Researcher: The target is an MmcQ/YjbR family DNA-binding protein from Actinomycetes.

Target sequence: MRSPGGADEKRGDESGDEVIMTKRKRKARASDVDEIAGALPETELGHSWGDRPTWKVRGKGFLLYRMPHKTAIDPETGEMWDDLLVVITPDMGVKQSLVEADNPFFTIDHFRNHPGVLVRLSRLGEIDRDELEEIITEAWAAKAPKKLAREFFGE

Starting minibinder sequence: MSRRFRRFYRKNRKEIRRAAREASAANDPYAFEDAGREILERDGGNDEEDFEEFIFEDMAFLR

Modeller: Every structure here is predicted, and every binding outcome is inferred from those structures rather than measured.

Researcher: What does A23I, in the binder's first helix, do?

Modeller: It is predicted to diminish binding. The small methyl group of A23 rests against target W49, and with isoleucine there is no reliable placement of the binder. A bulky, branched side chain may not fit so close to the tryptophan ring.

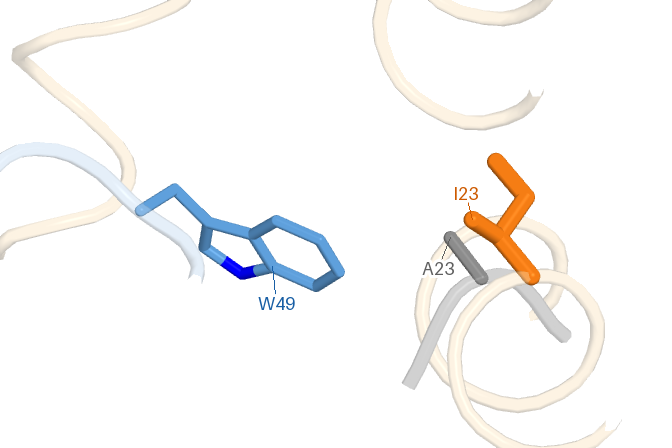
A23I is overlaid on the parent pose beside target W49, with the old side chain gray, the new one orange and target residues blue. Only one of the repeated predictions is pictured each time, with dashes for its possible hydrogen bonds; the text goes by what most predictions agree on, which may be fewer bonds.

Researcher: What about R63P, at the binder's C-terminus?

Modeller: Predicted affinity decreases. R63 forms a salt bridge with target D51, whereas the proline variant has no dependable bound arrangement. Losing the positive charge is a plausible cause.

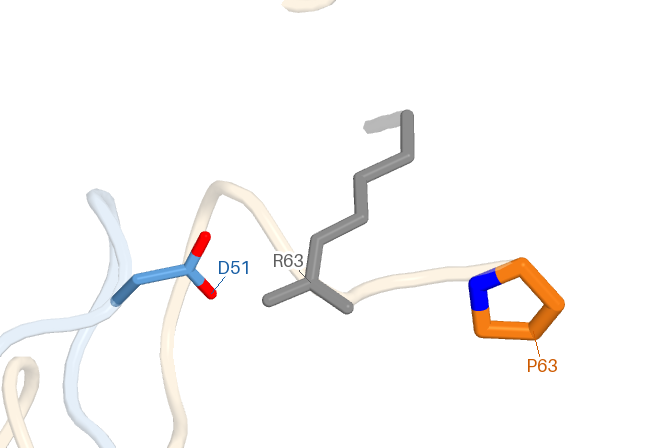
R63P is overlaid on the parent pose near target D51.

Researcher: How does Y30Q, in the second helix, fare?

Modeller: Predicted binding is weaker. Y30 lies against target R52, R66, M67 and H69 and hydrogen bonds to the backbone of M67. The variant's position is uncertain. Glutamine can still form hydrogen bonds, but it probably cannot replace the broad packing surface of the ring.

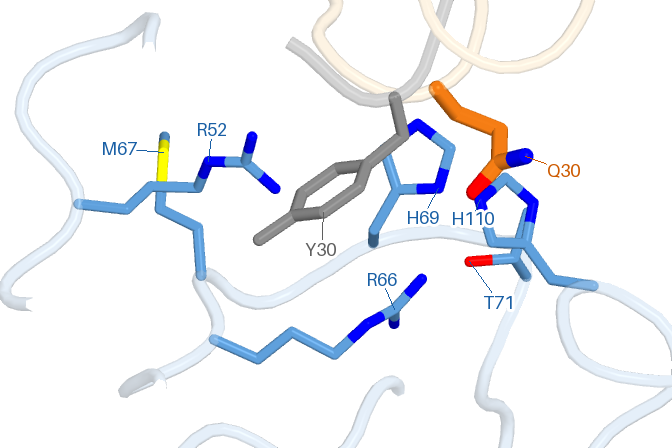
Y30Q is overlaid on the parent pose among target R52, R66, M67 and H69.

Researcher: And A23M, back in the first helix?

Modeller: That variant is inferior by the score. Alanine's contact with target W49 gives way to an unresolved binding mode. Methionine is flexible and unbranched yet loses as isoleucine does, which suggests that size matters here more than branching.

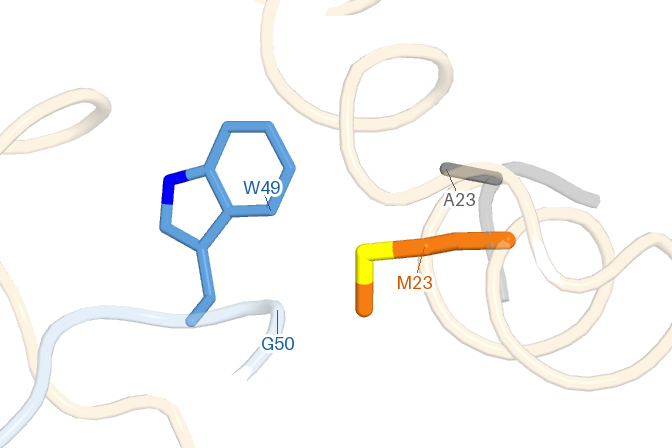
A23M is shown with target W49 and G50.

Researcher: What happens with R63V at the end of the chain?

Modeller: It is predicted to diminish binding. Valine cannot make arginine's salt bridge to target D51, and the complex becomes uncertain. Since valine and proline both lose, the missing arginine is a likelier explanation than proline's restricted backbone.

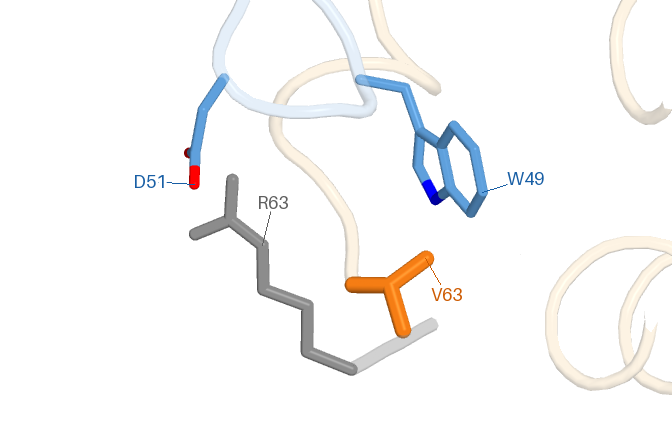
R63V is overlaid on the parent pose near target W49 and D51.

Researcher: How does F54Y, in the third helix, compare?

Modeller: Predicted affinity decreases. F54 only grazes target R52, yet adding a hydroxyl to its ring leaves the binder without a trustworthy placement. The contacts do not explain this result.

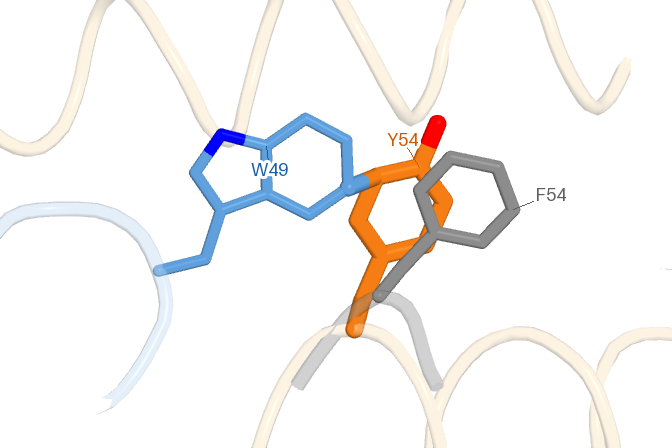
F54Y is shown with target W49.

Researcher: What does D34Y do in the second helix?

Modeller: Predicted binding is essentially unchanged. D34 hydrogen bonds to target H110, while tyrosine packs against target H69, T71 and H110 and hydrogen bonds to T71. Elsewhere, binder F51 gains contact with target H110, and binder F56 with target F62 and L63. The added packing may merely offset the lost bond to H110. The substitution is not carried forward.

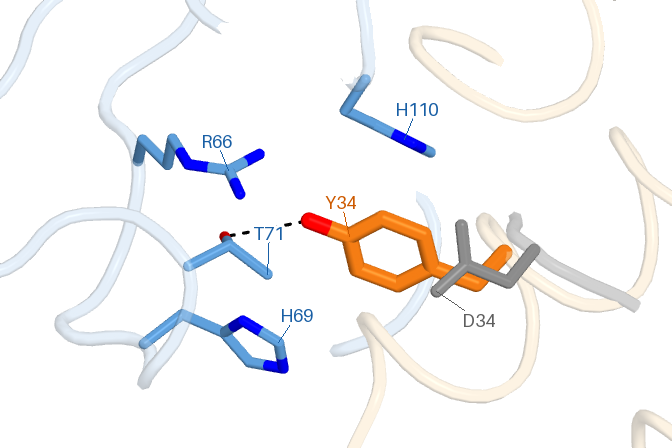
D34Y is shown among target R66, H69, T71 and H110.

Researcher: And F56I, at the end of the third helix?

Modeller: It is inferior by the score. The F56 ring nestles against target T54, G61, L64 and I88, while its backbone hydrogen bonds to target S48. The isoleucine variant cannot be placed with confidence. It is still hydrophobic, so this largely nonpolar patch seems to need the ring's reach or flat shape as well.

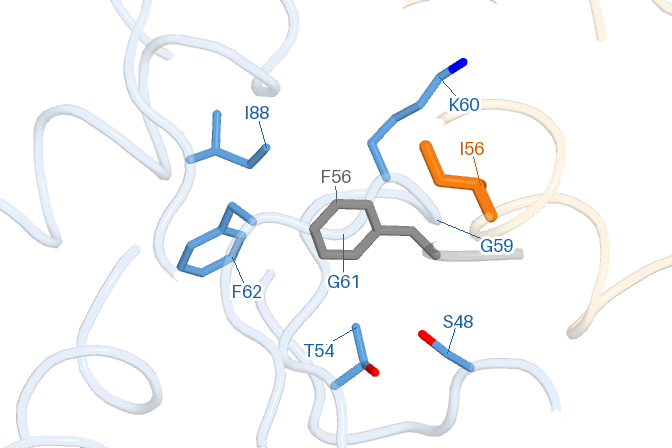
F56I is overlaid on the parent pose near target S48, T54, G61 and I88.

Researcher: What comes of F51R, in the same helix?

Modeller: Predicted binding is weaker. F51 leans on target H114, and with arginine the binding mode is unclear. A flexible, charged side chain is probably a poor replacement for an aromatic face against that histidine.

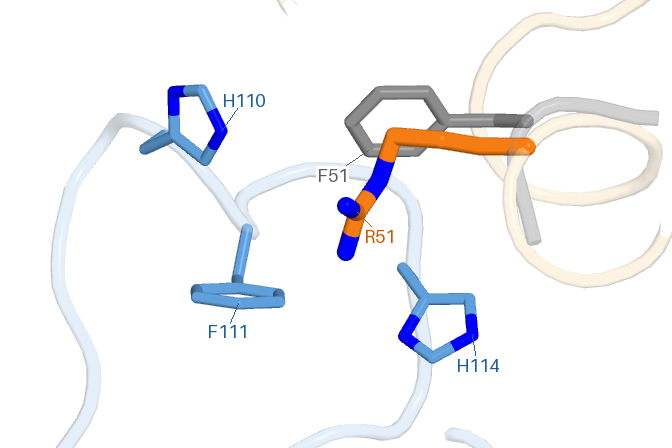
F51R is overlaid on the parent pose near target H110, F111 and H114.

Researcher: What about F51S at that position?

Modeller: Predicted affinity decreases here too. Serine is too small to reproduce the ring's packing against target H114, and no convincing complex emerges. With both a long and a short polar replacement losing, the likely common cause is the missing nonpolar ring.

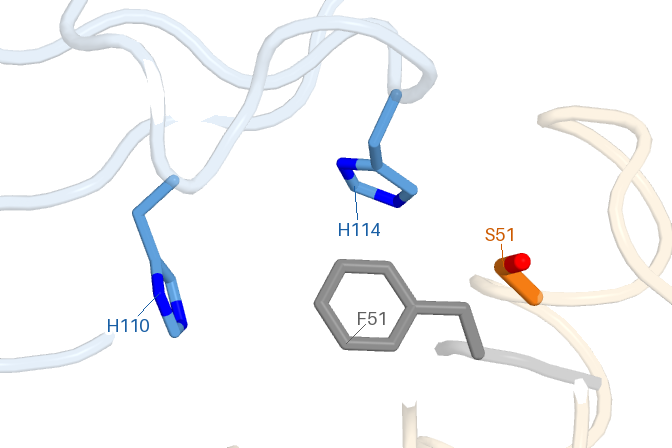
F51S is overlaid on the parent pose beside target H110 and H114.

Researcher: How does Y30L do in the second helix?

Modeller: It is predicted to diminish binding. Tyrosine spreads across target R52, R66, M67 and H69, whereas the leucine variant has no settled position. Leucine's side chain is not aromatic and cannot hydrogen bond to the target M67 backbone. Taken with glutamine, it suggests that neither hydrophobicity nor polarity alone is enough.

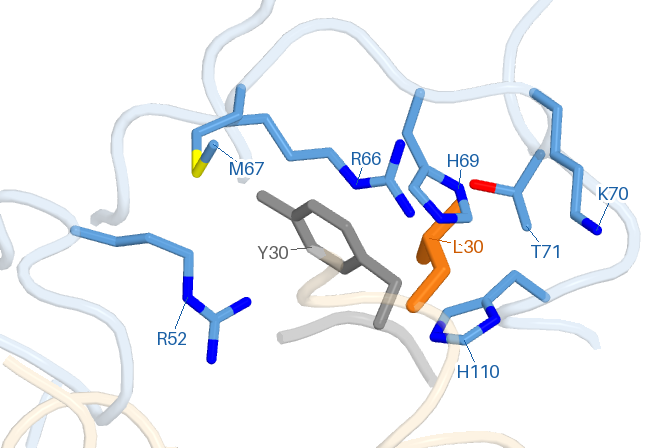
Y30L is overlaid on the parent pose among target R52, R66, M67 and H69.

Researcher: What is the effect of F56D in the third helix?

Modeller: Predicted binding is weaker. The ring that meets target L64 and I88 is gone, and the binder's placement becomes unreliable. Like isoleucine, aspartate probably fails to fill the space, and burying its charge would be expected to add a further cost.

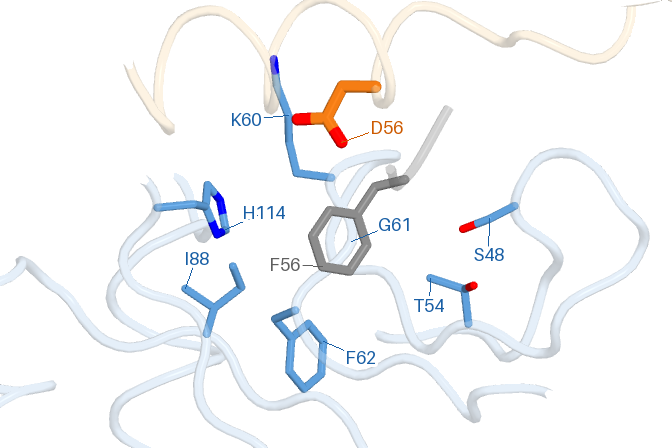
F56D is overlaid on the parent pose near target S48, T54, G61 and I88.

Researcher: And D28L, in the loop before the second helix?

Modeller: The variant is inferior by the score. D28 touches target H69 and hydrogen bonds to it, while the leucine variant has no well-defined bound position. Leucine's side chain cannot accept a hydrogen bond, which may account for the loss. The starting design is still the parent sequence.

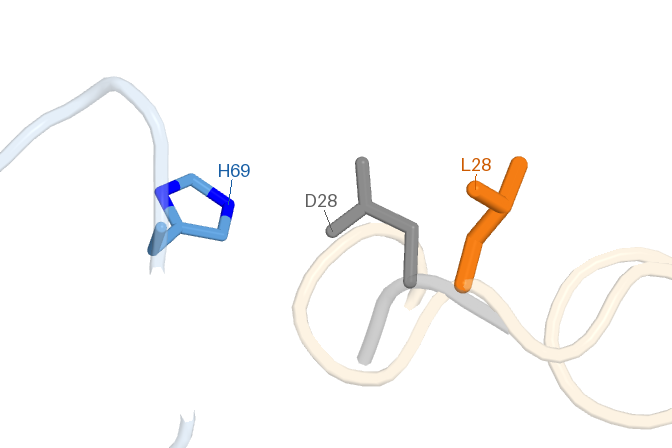
D28L is shown beside target H69.

Researcher: What does D47I do in the third helix?

Modeller: Predicted affinity increases greatly. D47 has no consistent contact with the target, but isoleucine packs against target N113. Binder E33 and F51 also gain packing against target H110, and binder E48 against target M92, although the backbone hydrogen bond between binder E57 and target W49 is lost. Replacing a charge that prefers water with a nonpolar group may let this helix sit more snugly. D47I joins the parent sequence.

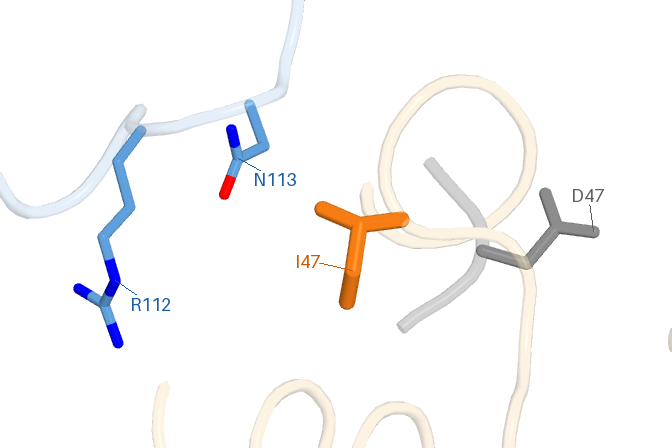
D47I is shown with target R112 and N113.

Researcher: With I47 in place, how does the loop substitution D28L fare?

Modeller: Predicted binding is far weaker than for the new parent sequence. Again the aspartate that hydrogen bonds to target H69 is removed, and again the complex is uncertain. The gain in the third helix apparently does not make this polar loop contact dispensable.

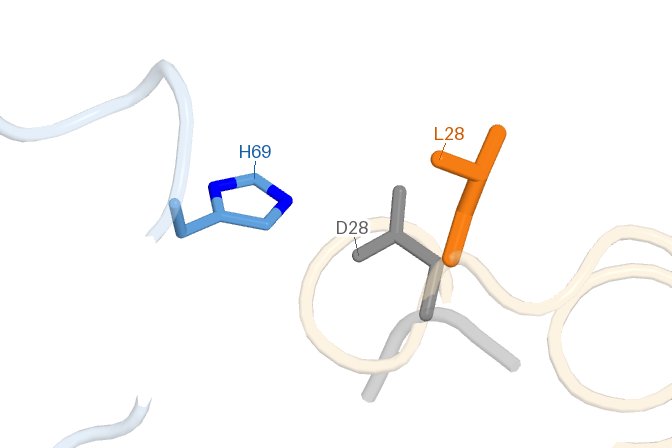
D28L is overlaid on the parent pose beside target H69.

Researcher: What about S24K, in the first helix?

Modeller: It is predicted to boost binding. In the parent sequence, S24 scarcely reaches target W49, whereas lysine packs against it. Lysine's long hydrocarbon stem can lie along an aromatic ring while its charged tip stays in water, which may be the benefit. Binder E33 loses its packing against target H110, but S24K is kept alongside D47I.

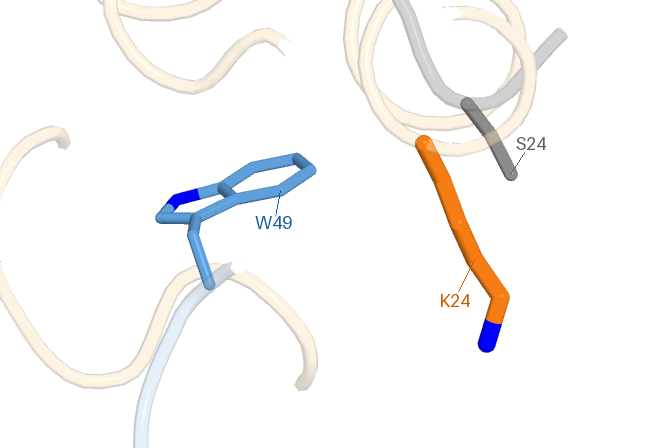
S24K is shown beside target W49.

Researcher: How does D58P, at the start of the fourth helix, compare?

Modeller: It is superior by the score. D58 touches and hydrogen bonds to target W49, while proline gives up that bond and packs against both S48 and W49 of the target. Proline is often comfortable at the start of a helix, so it may steady the backbone while offering a nonpolar surface.

The surrounding contacts shift too. Binder N27 gains a hydrogen bond to target W49, while binder A23, K24 and F32 no longer pack against it, and binder E33 regains its packing against target H110. The benefit may therefore extend beyond proline's own contacts. D58P is added to the parent sequence.

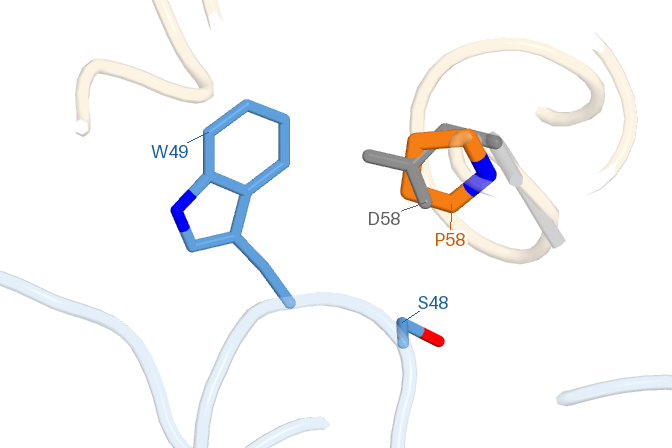
D58P is shown with target S48 and W49.

Researcher: What happens with E48I in the third helix?

Modeller: Predicted affinity decreases. E48 lies against target M92 and P115, but isoleucine keeps only P115, and neighbouring binder I47 loses contact with target N113. The shorter, branched side chain may lack glutamate's reach, so the acid-to-isoleucine exchange that suits position 47 does not transfer next door. E48 stays.

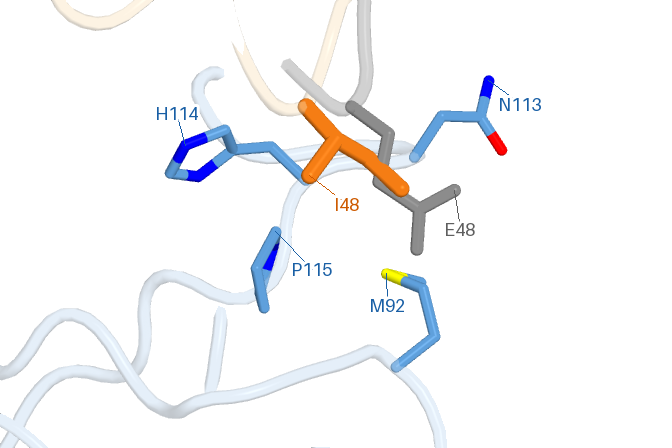
E48I is shown among target M92, N113, H114 and P115.

Researcher: And Y30D, in the second helix?

Modeller: It is predicted to diminish binding sharply. In this parent sequence, Y30 packs against target R66, M67, P68, H69 and H110 and hydrogen bonds to the M67 backbone. Aspartate forms a salt bridge with target R66 and hydrogen bonds to H69 and T71, but its packing shrinks to H69 and H110.

Binder E33 also switches its salt bridge from target R66 to R52, and binder F51 loses target F111. Hydrogen bonds gained from binder D28 to target H69 and from the binder I55 backbone to target R52 do not make up the difference. As with glutamine and leucine, the likely problem is losing tyrosine's combination of ring and hydroxyl.

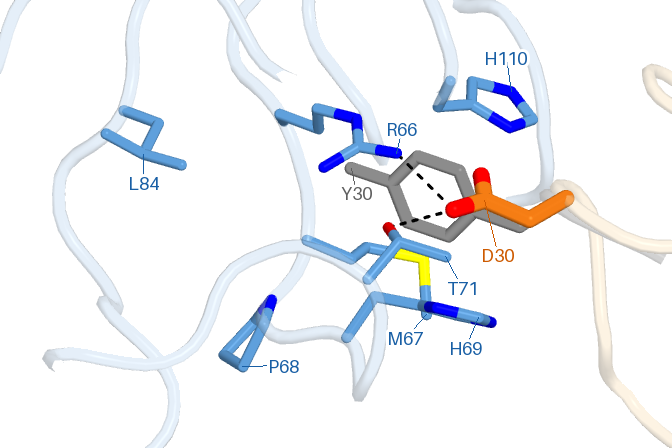
Y30D is shown among target R66, M67, P68, H69, T71 and H110.

Researcher: Which design ranks best overall?

Modeller: The variant carrying D47I, S24K and D58P. Its predicted binding is far stronger than that of the starting design, and its interface is modelled with confidence.

Final sequence: MSRRFRRFYRKNRKEIRRAAREAKAANDPYAFEDAGREILERDGGNIEEDFEEFIFEPMAFLR

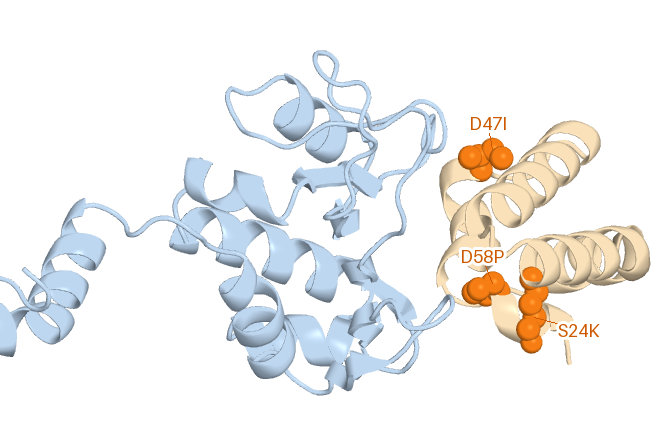
The whole final complex is shown with the target pale blue, the binder pale orange and the side chains that differ from the start as orange spheres.

Researcher: What does this target want from a binder?

Modeller: The predictions favor aromatic anchors on the binder's second and third helices: Y30 against the target loop from R66 to H69, F51 against target H110, F111 and H114, and F56 on the patch around target F62, L64 and I88. They also favor nonpolar isoleucine at binder position 47, beside target N113, and proline at 58, against target S48 and W49. Lysine is preferred to serine at 24, though its W49 contact does not persist once P58 is present.

Polar contacts surround these anchors. In the final model, binder E33, E41, E52 and E57 form salt bridges with target R66, R112, K143 and K56, respectively, although no variant tests them individually. The comparisons do support keeping aspartate at binder position 28, glutamate at 48 and, at least in the starting design, arginine at 63.

The predictions disfavor replacing the aromatic anchors, even with other hydrophobic residues, and in the starting design they disfavor enlarging binder A23 or adding a hydroxyl to binder F54. They favor side chains whose shape and reach match the local surface, since extra hydrogen bonds or extra hydrophobicity alone do not ensure stronger predicted binding.